# Sequence Changes in a Nanobody Against Signal Peptidase I

The target was signal peptidase I from the DPANN group, possibly a single domain of it: MNKIISGNINNDIKNNPKKNGWFMGHFMNDNSPFKNSDFEIKWGNHKKGIIKPILGLNKTAKTMSILISGKVLIKFTEEKEVILSKQGDYVFWGAGIYHGSEALTDAVTLTIRWPSIPNDQELFKK

The starting nanobody, numbered sequentially from its first residue, was: QVQLQESGGGLVQTGGSLRLSCKASGRTSDIVANAWSRQAPGKQREFVASISASGGYTYYSGSVKGRFTVSRDNAKETVYLQMNDLKPEDSAVYYCAAFTTKNEDADVSDADYWGRGTQVTVSS

A model of the two together, with the target as the first chain:
């Protein structure tokens, strides 16, 4: 079914808080025009000081994270960090790369991951 | 179920040091990471430091990096926070946390277990 849909992402994610800002991908309801397996997208609203303390990787999917506003630190293993500090700054990483993050200010990010695969994640335990 | 018990808090002068301990008991094999957070009166709880279950990965907030060290002794099921060069702004209740979740989007507020906290007060 071909639809034309407009809206506001913040309203949409507020109505689905359990998805943690993910609004497009394999995990959407079967009747949703945003369900697909080609890619998944997250709108991340981060309060200053929010940290993802457990690193994770995607076994297959590639990721791009794009800064919409604020400042975010993207942390890879101990040797690599990338600071996103201007609107449009981005970082890309391939499959198998452990990553985490910290919001240095209140910040907004857009994250795209492809393909959109169930159970593609592994957490760092070492 | 996991239980966490903090100890080592107290009163210390600016520039001093304290070492906090967090003893874990129960199903500790399910823990994938531990963290320290703190909360000053009238402020939101904030992340301080984290450590993976093996001790192989540590991470620090910018406000404490270089002054605080998180470590663990898995034989004792204990996580430590060594706090050096303490400042009045470090005064807070310090909480130990444990994560057993597999959610990659988990943040410090998503910890499965929390201790009761230990007070640290840094006098000027």
């Amino acid at each position: 079914m071909n639809k034309i849909i407009s809206g506001n992402i913040n309203n949409d994610i507020k109505n689905n808080p359990k998805k943690n800002g993910w609004f497009m991908g394999h995990f959407m309801n079967d009747n949703s025009p945003f369900k697909n397996s080609d890619f998944e997208i997250k709108w991340g609203n981060h309060k200053k000081g929010i940290i993802k303390p457990i690193l994770g990787l995607n076994k297959t999917a590639k990721t791009m994270s794009i800064l919409i506003s604020g400042k975010v630190l993207i942390k890879f293993t101990e040797e690599k960090e990338v600071i996103l500090s201007k609107q449009g700054d981005y970082v890309f990483w391939g499959a198998g790369i452990y990553h985490g993050s910290e919001a240095l200010t209140d910040a907004v990010t857009l994250t795209i991951r492809w393909p959109s695969i169930p159970n593609d994640q592994e957490l760092f335990k070492k | 179920q996991v239980q966490l018990q903090e100890s080592g808090g107290g009163l210390v002068q600016t520039g001093g040091s304290l070492r906090l301990s967090c003893k874990a008991s129960g199903r500790t094999s399910d823990i994938v990471a531990n963290a320290w957070s703190r909360q000053a009166p009238g402020k939101q709880r904030e992340f301080v430091a984290s450590i993976s279950a093996s001790g192989g990965y540590t991470y620090y907030s910018g406000s404490v990096k270089g002054r605080f060290t998180v470590s663990r002794d898995n034989a004792k099921e204990t996580v430590y926070l060594q706090m050096n060069d303490l400042k009045p702004e470090d005064s807070a209740v310090y909480y130990c946390a444990a994560f057993t979740t597999k959610n990659e989007d988990a943040d410090v507020s998503d910890a499965d277990y929390w201790g009761r906290g230990t007070q640290v007060t840094v006098s000027s």

Every structure and every effect on binding described here was computed by a structure prediction model; none was measured in a laboratory.

## 1. Leucine in place of Tyr57 and glycine in place of Asp107

The first design combined leucine in place of Tyr57, in the second binding loop (CDR2), with glycine in place of Asp107, in the third (CDR3). There was reason to expect that these swaps made binding to the target neither stronger nor weaker. The model gave no reliable placement of the nanobody on the target, either for the parent sequence or for this design, so no contact could be assigned to either position. Leucine removed an aromatic ring and a hydroxyl, and glycine removed a negative charge, but the structures could not show whether those losses mattered. The parent sequence stayed as it was.

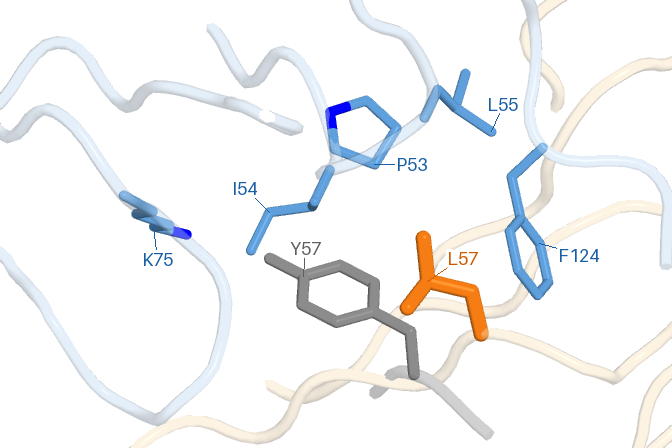
Close-up of leucine in place of Tyr57, with the old side chain in gray, the new one in orange and target residues Pro53, Ile54, Leu55, Lys75 and Phe124 in blue. Throughout, dashed lines are the polar contacts of just the one model drawn; some don't hold up in repeat predictions, and the text doesn't count them.

## 2. Valine in place of Lys102 and asparagine in place of Glu104

Both swaps of the second design lay in CDR3: valine in place of Lys102 and asparagine in place of Glu104. Predicted binding of the target by the nanobody after these changes remained comparable. Neither original residue had a dependable modelled position. In the new design Val102 made no lasting contact, while Asn104 came only lightly against the target's Lys52, Gln121 and Leu123. Such slight contact offered little to stabilize a complex, which is consistent with the unchanged prediction. Neither swap was carried forward.

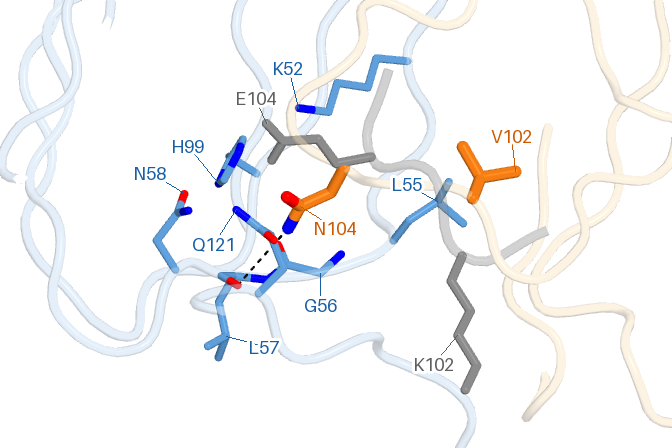
Close-up of valine in place of Lys102 and asparagine in place of Glu104, with target residues including Lys52, Leu55 and Gln121.

## 3. Isoleucine in place of Ser54 and lysine in place of Glu104

The third design placed isoleucine in place of Ser54 in CDR2 and lysine in place of Glu104 in CDR3. For predicted binding to the target, the pair was inconsequential. The first swap exchanged a small polar side chain for a larger nonpolar one, and the second reversed a charge. Neither version of the nanobody was placed reliably, however, so the contacts explained nothing about the result. The parent sequence was still the starting one.

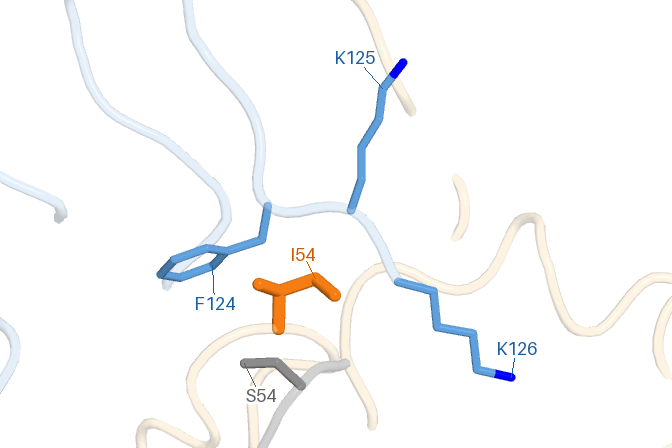
Close-up of isoleucine in place of Ser54, with the old binder laid onto the new pose and target residues Phe124, Lys125 and Lys126 drawn.

## 4. Proline in place of Tyr59 and aspartate in place of Glu104

Here proline in place of Tyr59, at the end of CDR2, was joined by aspartate in place of Glu104 in CDR3. There was reason to expect that the two swaps together made binding to the target much stronger. Pro59 was modelled against the target's loop residues Ile51 and Pro53, whereas Tyr59 had no dependable position before. Asp104 made no lasting contact. A compact, nonpolar proline plausibly suited this nonpolar patch, although the design did not separate its effect from that of Asp104. Both swaps entered the new parent sequence.

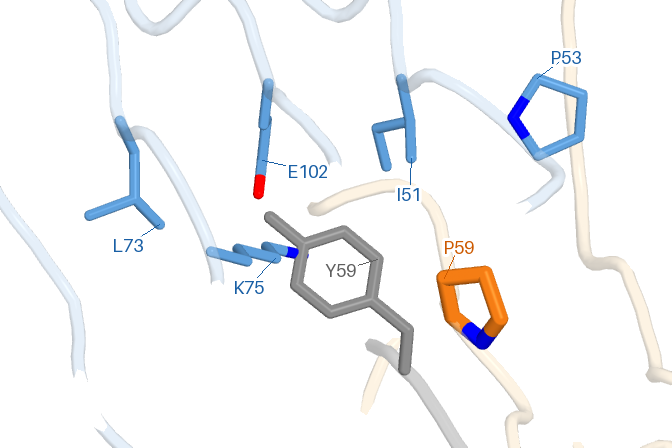
Close-up of proline in place of Tyr59, with target residues Ile51, Pro53, Leu73, Lys75 and Glu102.

## 5. Histidine in place of Tyr57 and alanine in place of Pro59

Two CDR2 positions changed in this design, with histidine in place of Tyr57 and alanine in place of Pro59. Predicted binding of the target by the nanobody after these swaps deteriorated sharply. In the parent sequence, Tyr57 lay against the target's Ile54, Leu55 and Phe124, and Pro59 covered Ile51 and Pro53. The new design had no reliable placement, and both sets of contacts were lost. Histidine is more polar than tyrosine and alanine is smaller than proline, so poorer cover of a nonpolar surface is a likely reason. The shares of the two swaps could not be separated, and the parent sequence was kept.

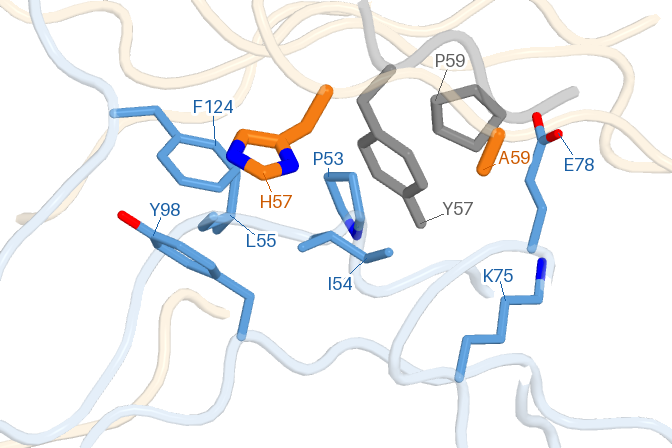
Close-up of histidine in place of Tyr57 and alanine in place of Pro59, with target residues including Pro53, Ile54, Leu55 and Phe124.

## 6. Glycine in place of Pro59 and alanine in place of Ser109

This design put glycine in place of Pro59 in CDR2 and alanine in place of Ser109 in CDR3. For predicted binding to the target, the combination was severely harmful. Pro59 had rested on the target's Ile51 and Pro53, and Ser109 had both touched and hydrogen-bonded to the target's Asn20. Neither contact could be assigned in the new design, which lacked a reliable placement. Glycine has no side chain with which to cover the nonpolar patch, and alanine cannot replace a serine hydroxyl; either loss may have contributed. Pro59 and Ser109 therefore remained in the parent sequence.

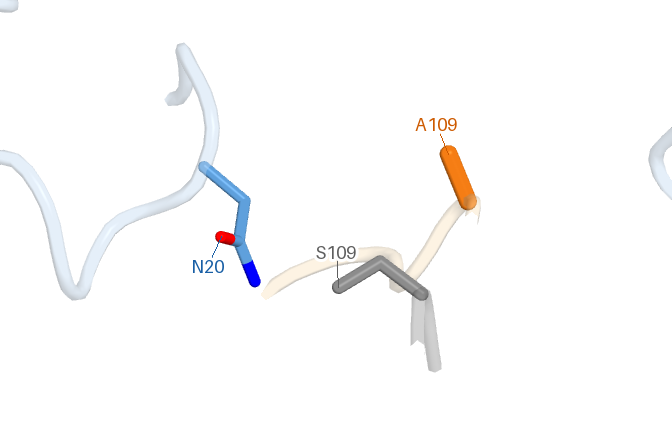
Close-up of alanine in place of Ser109, with target residue Asn20.

## 7. Glutamine in place of Ser54 and glycine in place of Asp104

The seventh design carried glutamine in place of Ser54 in CDR2 and glycine in place of Asp104 in CDR3. There was reason to expect that these swaps made binding to the target stronger. Position 54 kept its backbone pairing with the target's Lys125. The serine side chain's hydrogen bonds to the backbone of Lys125 and Lys126 disappeared, but the longer glutamine lay against both lysines, where serine had touched only Lys126.

Gly104 gained a backbone hydrogen bond to the target's Gln121, and the whole pose shifted. Asp105 now contacted Trp22, formed a salt bridge with Arg113 and hydrogen-bonded to Gln121, while Ala106 lost its contacts with Trp22, Phe27 and Arg113. The new charge pairing may have helped, but the gain belonged to the pair of swaps as a whole. Gln54 and Gly104 joined Pro59 in the parent sequence.

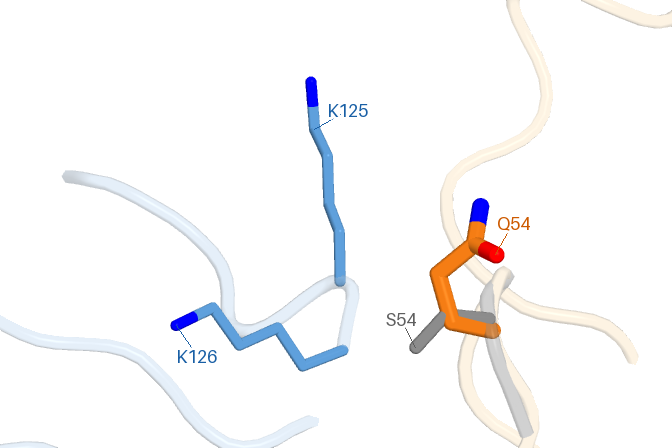
Close-up of glutamine in place of Ser54, with target residues Lys125 and Lys126.

## 8. Leucine in place of Ala33 and arginine in place of Phe99

Leucine in place of Ala33, in the first binding loop (CDR1), was combined with arginine in place of Phe99 in CDR3. Predicted binding of the target by the nanobody after this pair of swaps deteriorated sharply. Ala33 had sat against the target's Ile54, and Phe99 against Pro53 and Ile54. No reliable placement remained afterwards. The charge of arginine probably suited this nonpolar surface less well than the aromatic ring had, and the bulkier leucine may have added to the problem. The parent sequence retained Ala33 and Phe99.

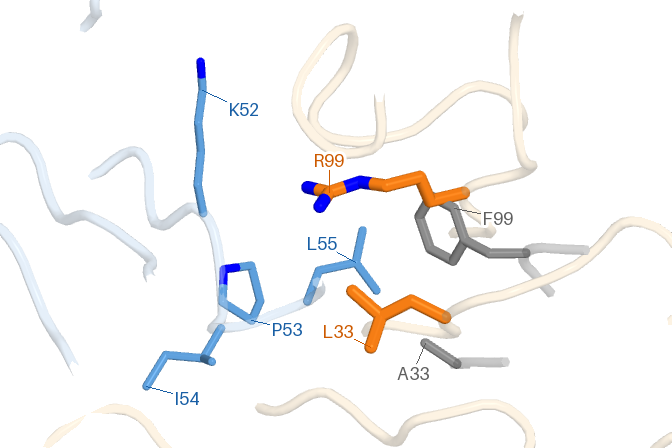
Close-up of leucine in place of Ala33 and arginine in place of Phe99, with target residues Lys52, Pro53, Ile54 and Leu55.

## 9. Aspartate in place of Ser52 and serine in place of Asp107

This design had aspartate in place of Ser52 in CDR2 and serine in place of Asp107 in CDR3. For predicted binding to the target, the two swaps were severely harmful. Ser52 had lain against the target's Lys125, and its side chain had hydrogen-bonded to the backbone of Lys126; Asp52 kept only a slight contact with Phe124. Ser107 touched Ile50 in place of a light contact with Pro53, and Tyr57 gained contact with Pro53.

Against those gains, Val32 lost its contact with Lys125, and Ala53 and Gln54 lost their backbone pairing with the same residue. A negative charge near lysines might have seemed favorable, so charge alone did not account for the result; the lost backbone pairing fitted it better. Neither swap was retained.

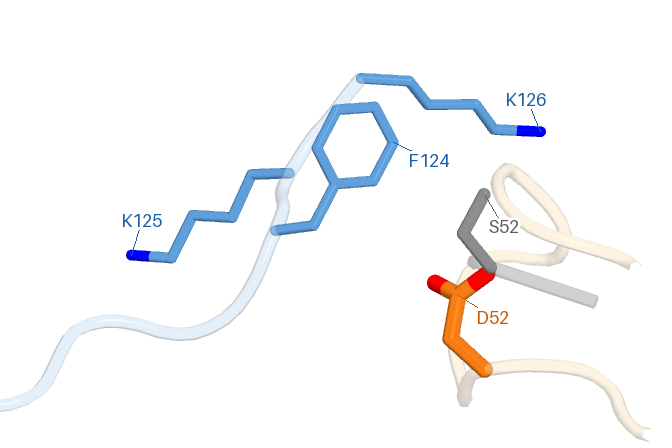
Close-up of aspartate in place of Ser52, with target residues Phe124, Lys125 and Lys126.

## 10. Aspartate in place of Gly56 and valine in place of Tyr57

Neighboring CDR2 residues changed here: aspartate replaced Gly56 and valine replaced Tyr57. There was reason to expect that these swaps made binding to the target much weaker. Gly56 had paired through its backbone with the target's Lys126, and Tyr57 had covered Leu55 and Phe124. Neither contact survived in a dependable form. Valine is nonpolar but smaller than tyrosine and not aromatic, so it probably covered less of the surface. The effect of Asp56 could not be separated from this loss, and the parent sequence was unchanged.

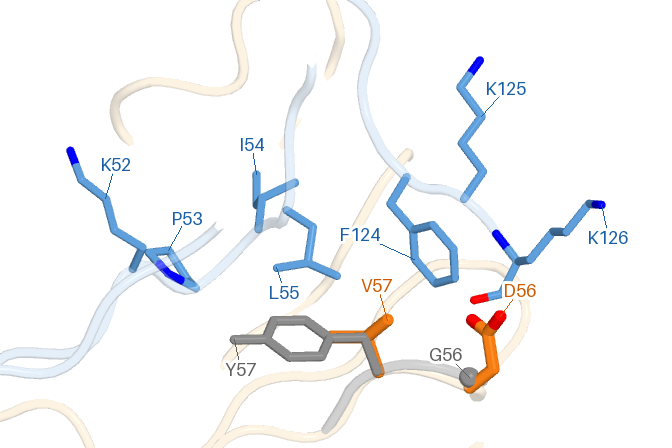
Close-up of aspartate in place of Gly56 and valine in place of Tyr57, with the variant laid onto the earlier design's pose and target residues including Ile54, Leu55, Phe124 and Lys126.

## 11. Serine in place of Gln54 and serine in place of Asn103

Serine was introduced twice, in place of Gln54 in CDR2 and in place of Asn103 in CDR3. Predicted binding of the target by the nanobody after both swaps deteriorated. Ser54 preserved the backbone pairing with the target's Lys125 and added a side-chain hydrogen bond to that residue's backbone, but it lay against Lys126 alone instead of both lysines. Ser103 kept a slight contact with Leu123 and lost those with Asn20 and Gln121. Asp105 also lost its hydrogen bond to Gln121. The shorter side chains probably covered less of the target. Gln54 and Asn103 stayed in the parent sequence.

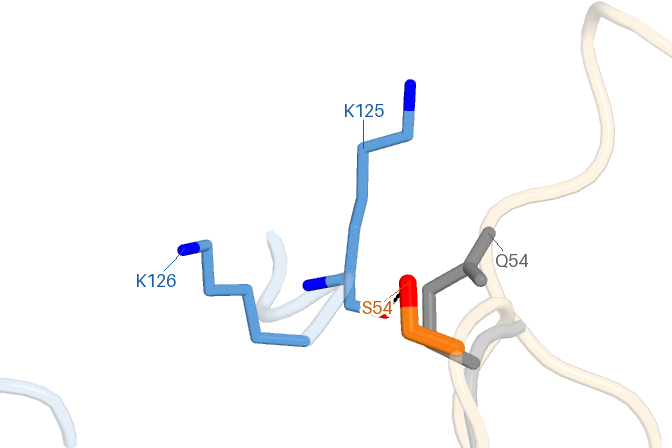
Close-up of serine in place of Gln54, with target residues Lys125 and Lys126.

## 12. Proline in place of Gly55 and tyrosine in place of Asp107

In this design proline took the place of Gly55 in CDR2 and tyrosine the place of Asp107 in CDR3. For predicted binding to the target, the pair was severely harmful. The parent residues had made only slight contacts, Gly55 with the target's Lys126 and Asp107 with Pro53, and the new design had no reliable placement. Losing such minor contacts did not by itself explain so large a drop. Proline's stiffness in place of flexible glycine, or tyrosine's added bulk, may have disturbed the loops. The parent sequence was kept.

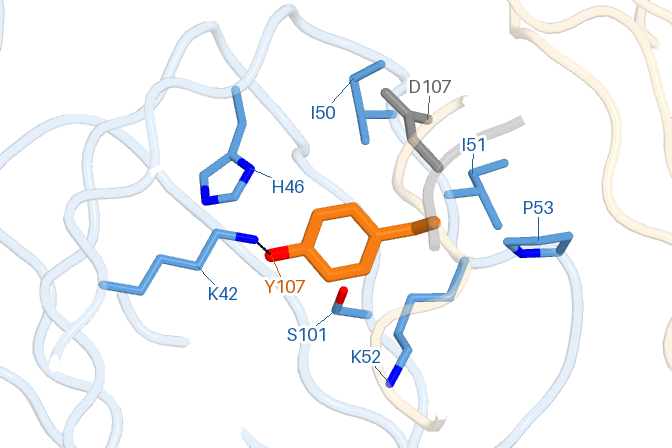
Close-up of tyrosine in place of Asp107, with target residues including Lys42, Ile50, Ile51, Lys52 and Pro53.

## 13. Glycine in place of Asp105 and glycine in place of Ala106

Two adjacent CDR3 side chains were removed, with glycine in place of both Asp105 and Ala106. There was reason to expect that this double swap made binding to the target weaker. Asp105 had contacted the target's Trp22, bridged to Arg113 and hydrogen-bonded to Gln121; Gly105 only grazed Trp22 and Phe27. Gly106 gained backbone hydrogen bonds to Arg113 and Gln121, while Gly104 lost its own to Gln121. The absence of a negative charge to pair with Arg113 was a likely cause. Asp105 and Ala106 remained in the parent sequence.

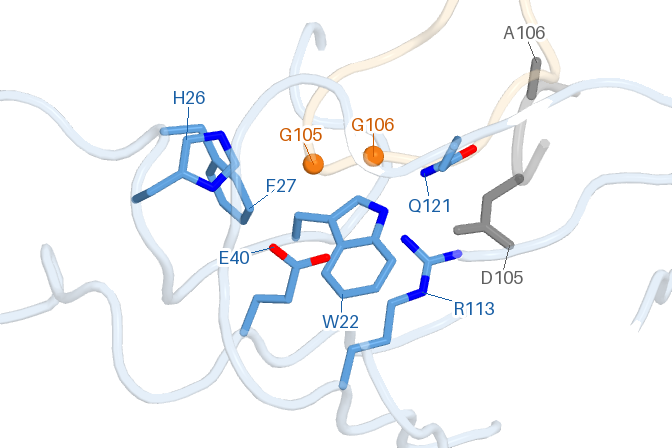
Close-up of glycine in place of Asp105 and Ala106, with the old binder laid onto the new pose and target residues including Trp22, Phe27, Arg113 and Gln121.

## 14. Glycine in place of Ala53 and lysine in place of Gly104

Glycine in place of Ala53 in CDR2 accompanied lysine in place of Gly104 in CDR3. Predicted binding of the target by the nanobody after these swaps remained comparable. Gly53 kept the backbone pairing with the target's Lys125 but lost the side-chain contact. Lys104 touched Gln121 only lightly, without the earlier backbone hydrogen bond.

The pose also shifted: Ala106 gained contacts with Trp22 and Phe27 and a backbone hydrogen bond to Arg113, while Asp105 lost its contact with Trp22, its salt bridge with Arg113 and its hydrogen bond to Gln121. These gains and losses may have offset each other. Neither swap was carried forward.

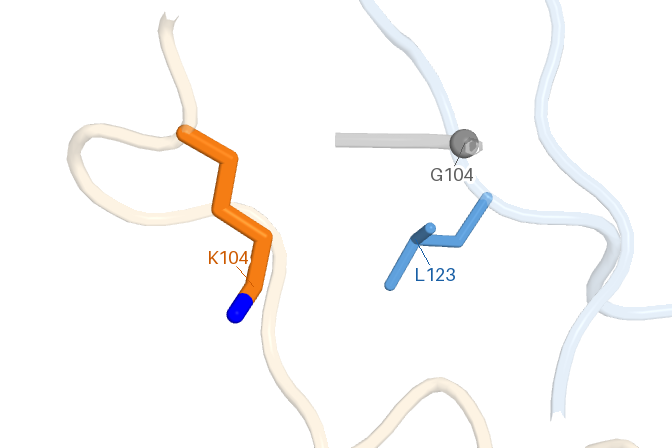
Close-up of lysine in place of Gly104, with the old binder laid onto the new pose and target residue Leu123.

## 15. Glutamate in place of Lys102 and glutamate in place of Asp107

Both swaps in this design introduced glutamate into CDR3, in place of Lys102 and of Asp107. For predicted binding to the target, the pair was beneficial. Lys102 had only brushed the target's Gln121 and Leu123, whereas the side chain of Glu102 hydrogen-bonded to the backbone of Leu123 and formed a salt bridge with Lys125. Glu107 made slight contacts with Asn20, Lys42 and Pro53, where Asp107 had reached only Pro53. The opposite charges of Glu102 and Lys125 offered a plausible reason, although the swaps were not separated. Both glutamates entered the parent sequence.

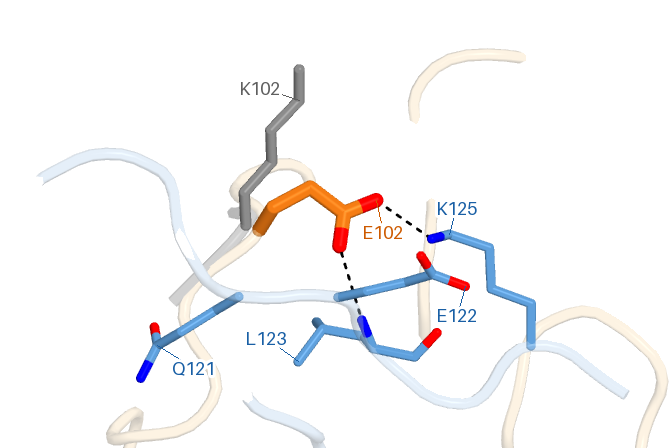
Close-up of glutamate in place of Lys102, with target residues Gln121, Glu122, Leu123 and Lys125.

## 16. Asparagine in place of Tyr57 and asparagine in place of Glu107

This design placed asparagine at two sites, in place of Tyr57 in CDR2 and of Glu107 in CDR3. There was reason to expect that the swaps made binding to the target much weaker. Tyr57 had covered the target's Ile54, Leu55 and Phe124, while Glu107 had made only slight contacts with Asn20, Lys42 and Pro53. The new design had no reliable placement. Asparagine is small and polar, so it was probably a poor substitute for tyrosine on a nonpolar surface. The parent sequence kept Tyr57 and Glu107.

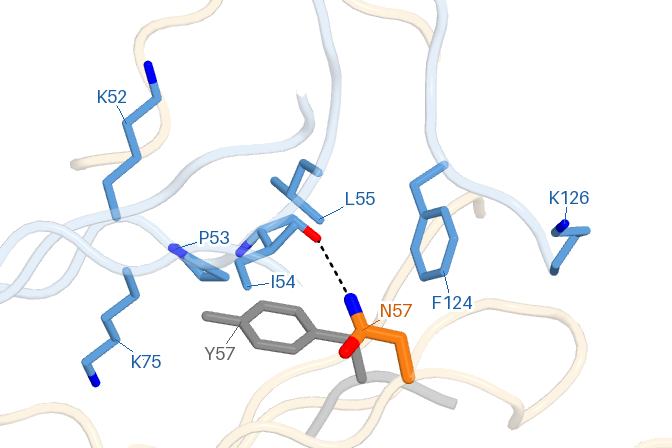
Close-up of asparagine in place of Tyr57, with target residues including Pro53, Ile54, Leu55 and Phe124.

## 17. Lysine in place of Gly104 and histidine in place of Ala106

Lysine in place of Gly104 was combined with histidine in place of Ala106, both in CDR3. Predicted binding of the target by the nanobody after this change deteriorated. His106 contacted the target's Trp22 and Phe27 and formed a backbone hydrogen bond to Gln121, but Lys104 lost its backbone bond to Gln121 and only skimmed Asn119.

With a shift in pose, Val108 gained contact with Leu123 and Ser109 a hydrogen bond to Asn20. Glu102, however, lost both its hydrogen bond to Leu123 and its salt bridge with Lys125, and Asp105 left Trp22. The lost charge pairing may have outweighed the new contacts. The parent sequence was unchanged.

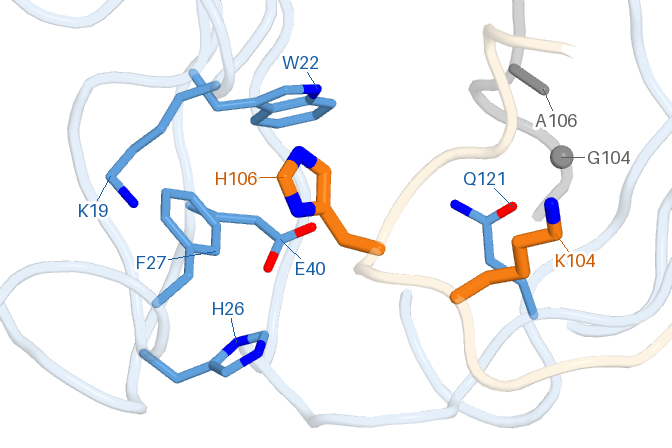
Close-up of lysine in place of Gly104 and histidine in place of Ala106, with the old binder laid onto the new pose and target residues including Trp22, Phe27 and Gln121.

## The final sequence and what the target favored

The strongest predicted binder was the fifteenth design, expected to bind far better than the starting nanobody. It carried Gln54, Pro59, Glu102, Gly104 and Glu107: QVQLQESGGGLVQTGGSLRLSCKASGRTSDIVANAWSRQAPGKQREFVASISAQGGYTPYSGSVKGRFTVSRDNAKETVYLQMNDLKPEDSAVYYCAAFTTENGDAEVSDADYWGRGTQVTVSS

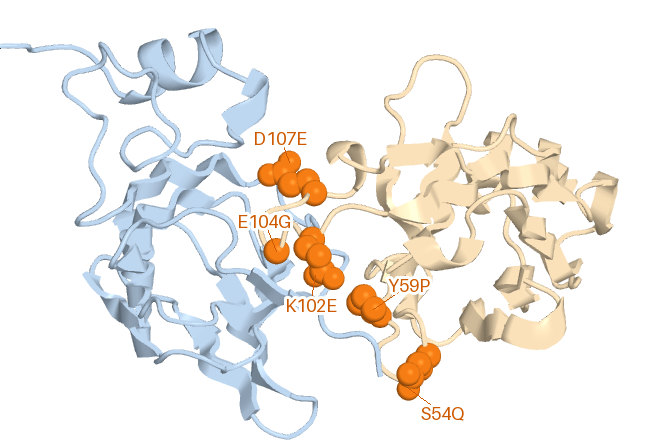
The whole final complex, with the target in pale blue, the binder in pale orange and the side chains that differ from the start shown as orange spheres.

The predictions favored a binder that covered the target's nonpolar loop, Ile51 to Leu55, together with Phe124. Tyr57 appeared to need a large aromatic side chain: histidine, valine and asparagine all accompanied large losses, though always beside a second swap, and the early leucine design was uninformative. Pro59 was favored over alanine and glycine, with the same reservation. Phe99 and the small Ala33 also served this patch, and a charge at position 99 or added bulk at position 33 was best avoided.

Along Lys125 and Lys126, the predictions favored close backbone pairing from Ala53, Gln54 and Gly56, with Ser52 alongside. Gln54 was favored over serine in both directions of exchange, each time with a partner swap. Aspartate at position 52 or 56 and proline at position 55 were best avoided, though none was examined alone.

In CDR3, acidic side chains were favored where they met the target's positive charges: Glu102 beside Lys125 and Asp105 beside Arg113. Gly104 was a sound choice, since lysine there brought no gain in one pairing and a loss in another. Position 107 supported no firm rule, because its contacts were mostly slight and its partners always changed too. The broad lesson was to match nonpolar surface with tyrosine, phenylalanine and proline, to place acids where they can reach Lys125 and Arg113, and to leave the backbone pairing undisturbed.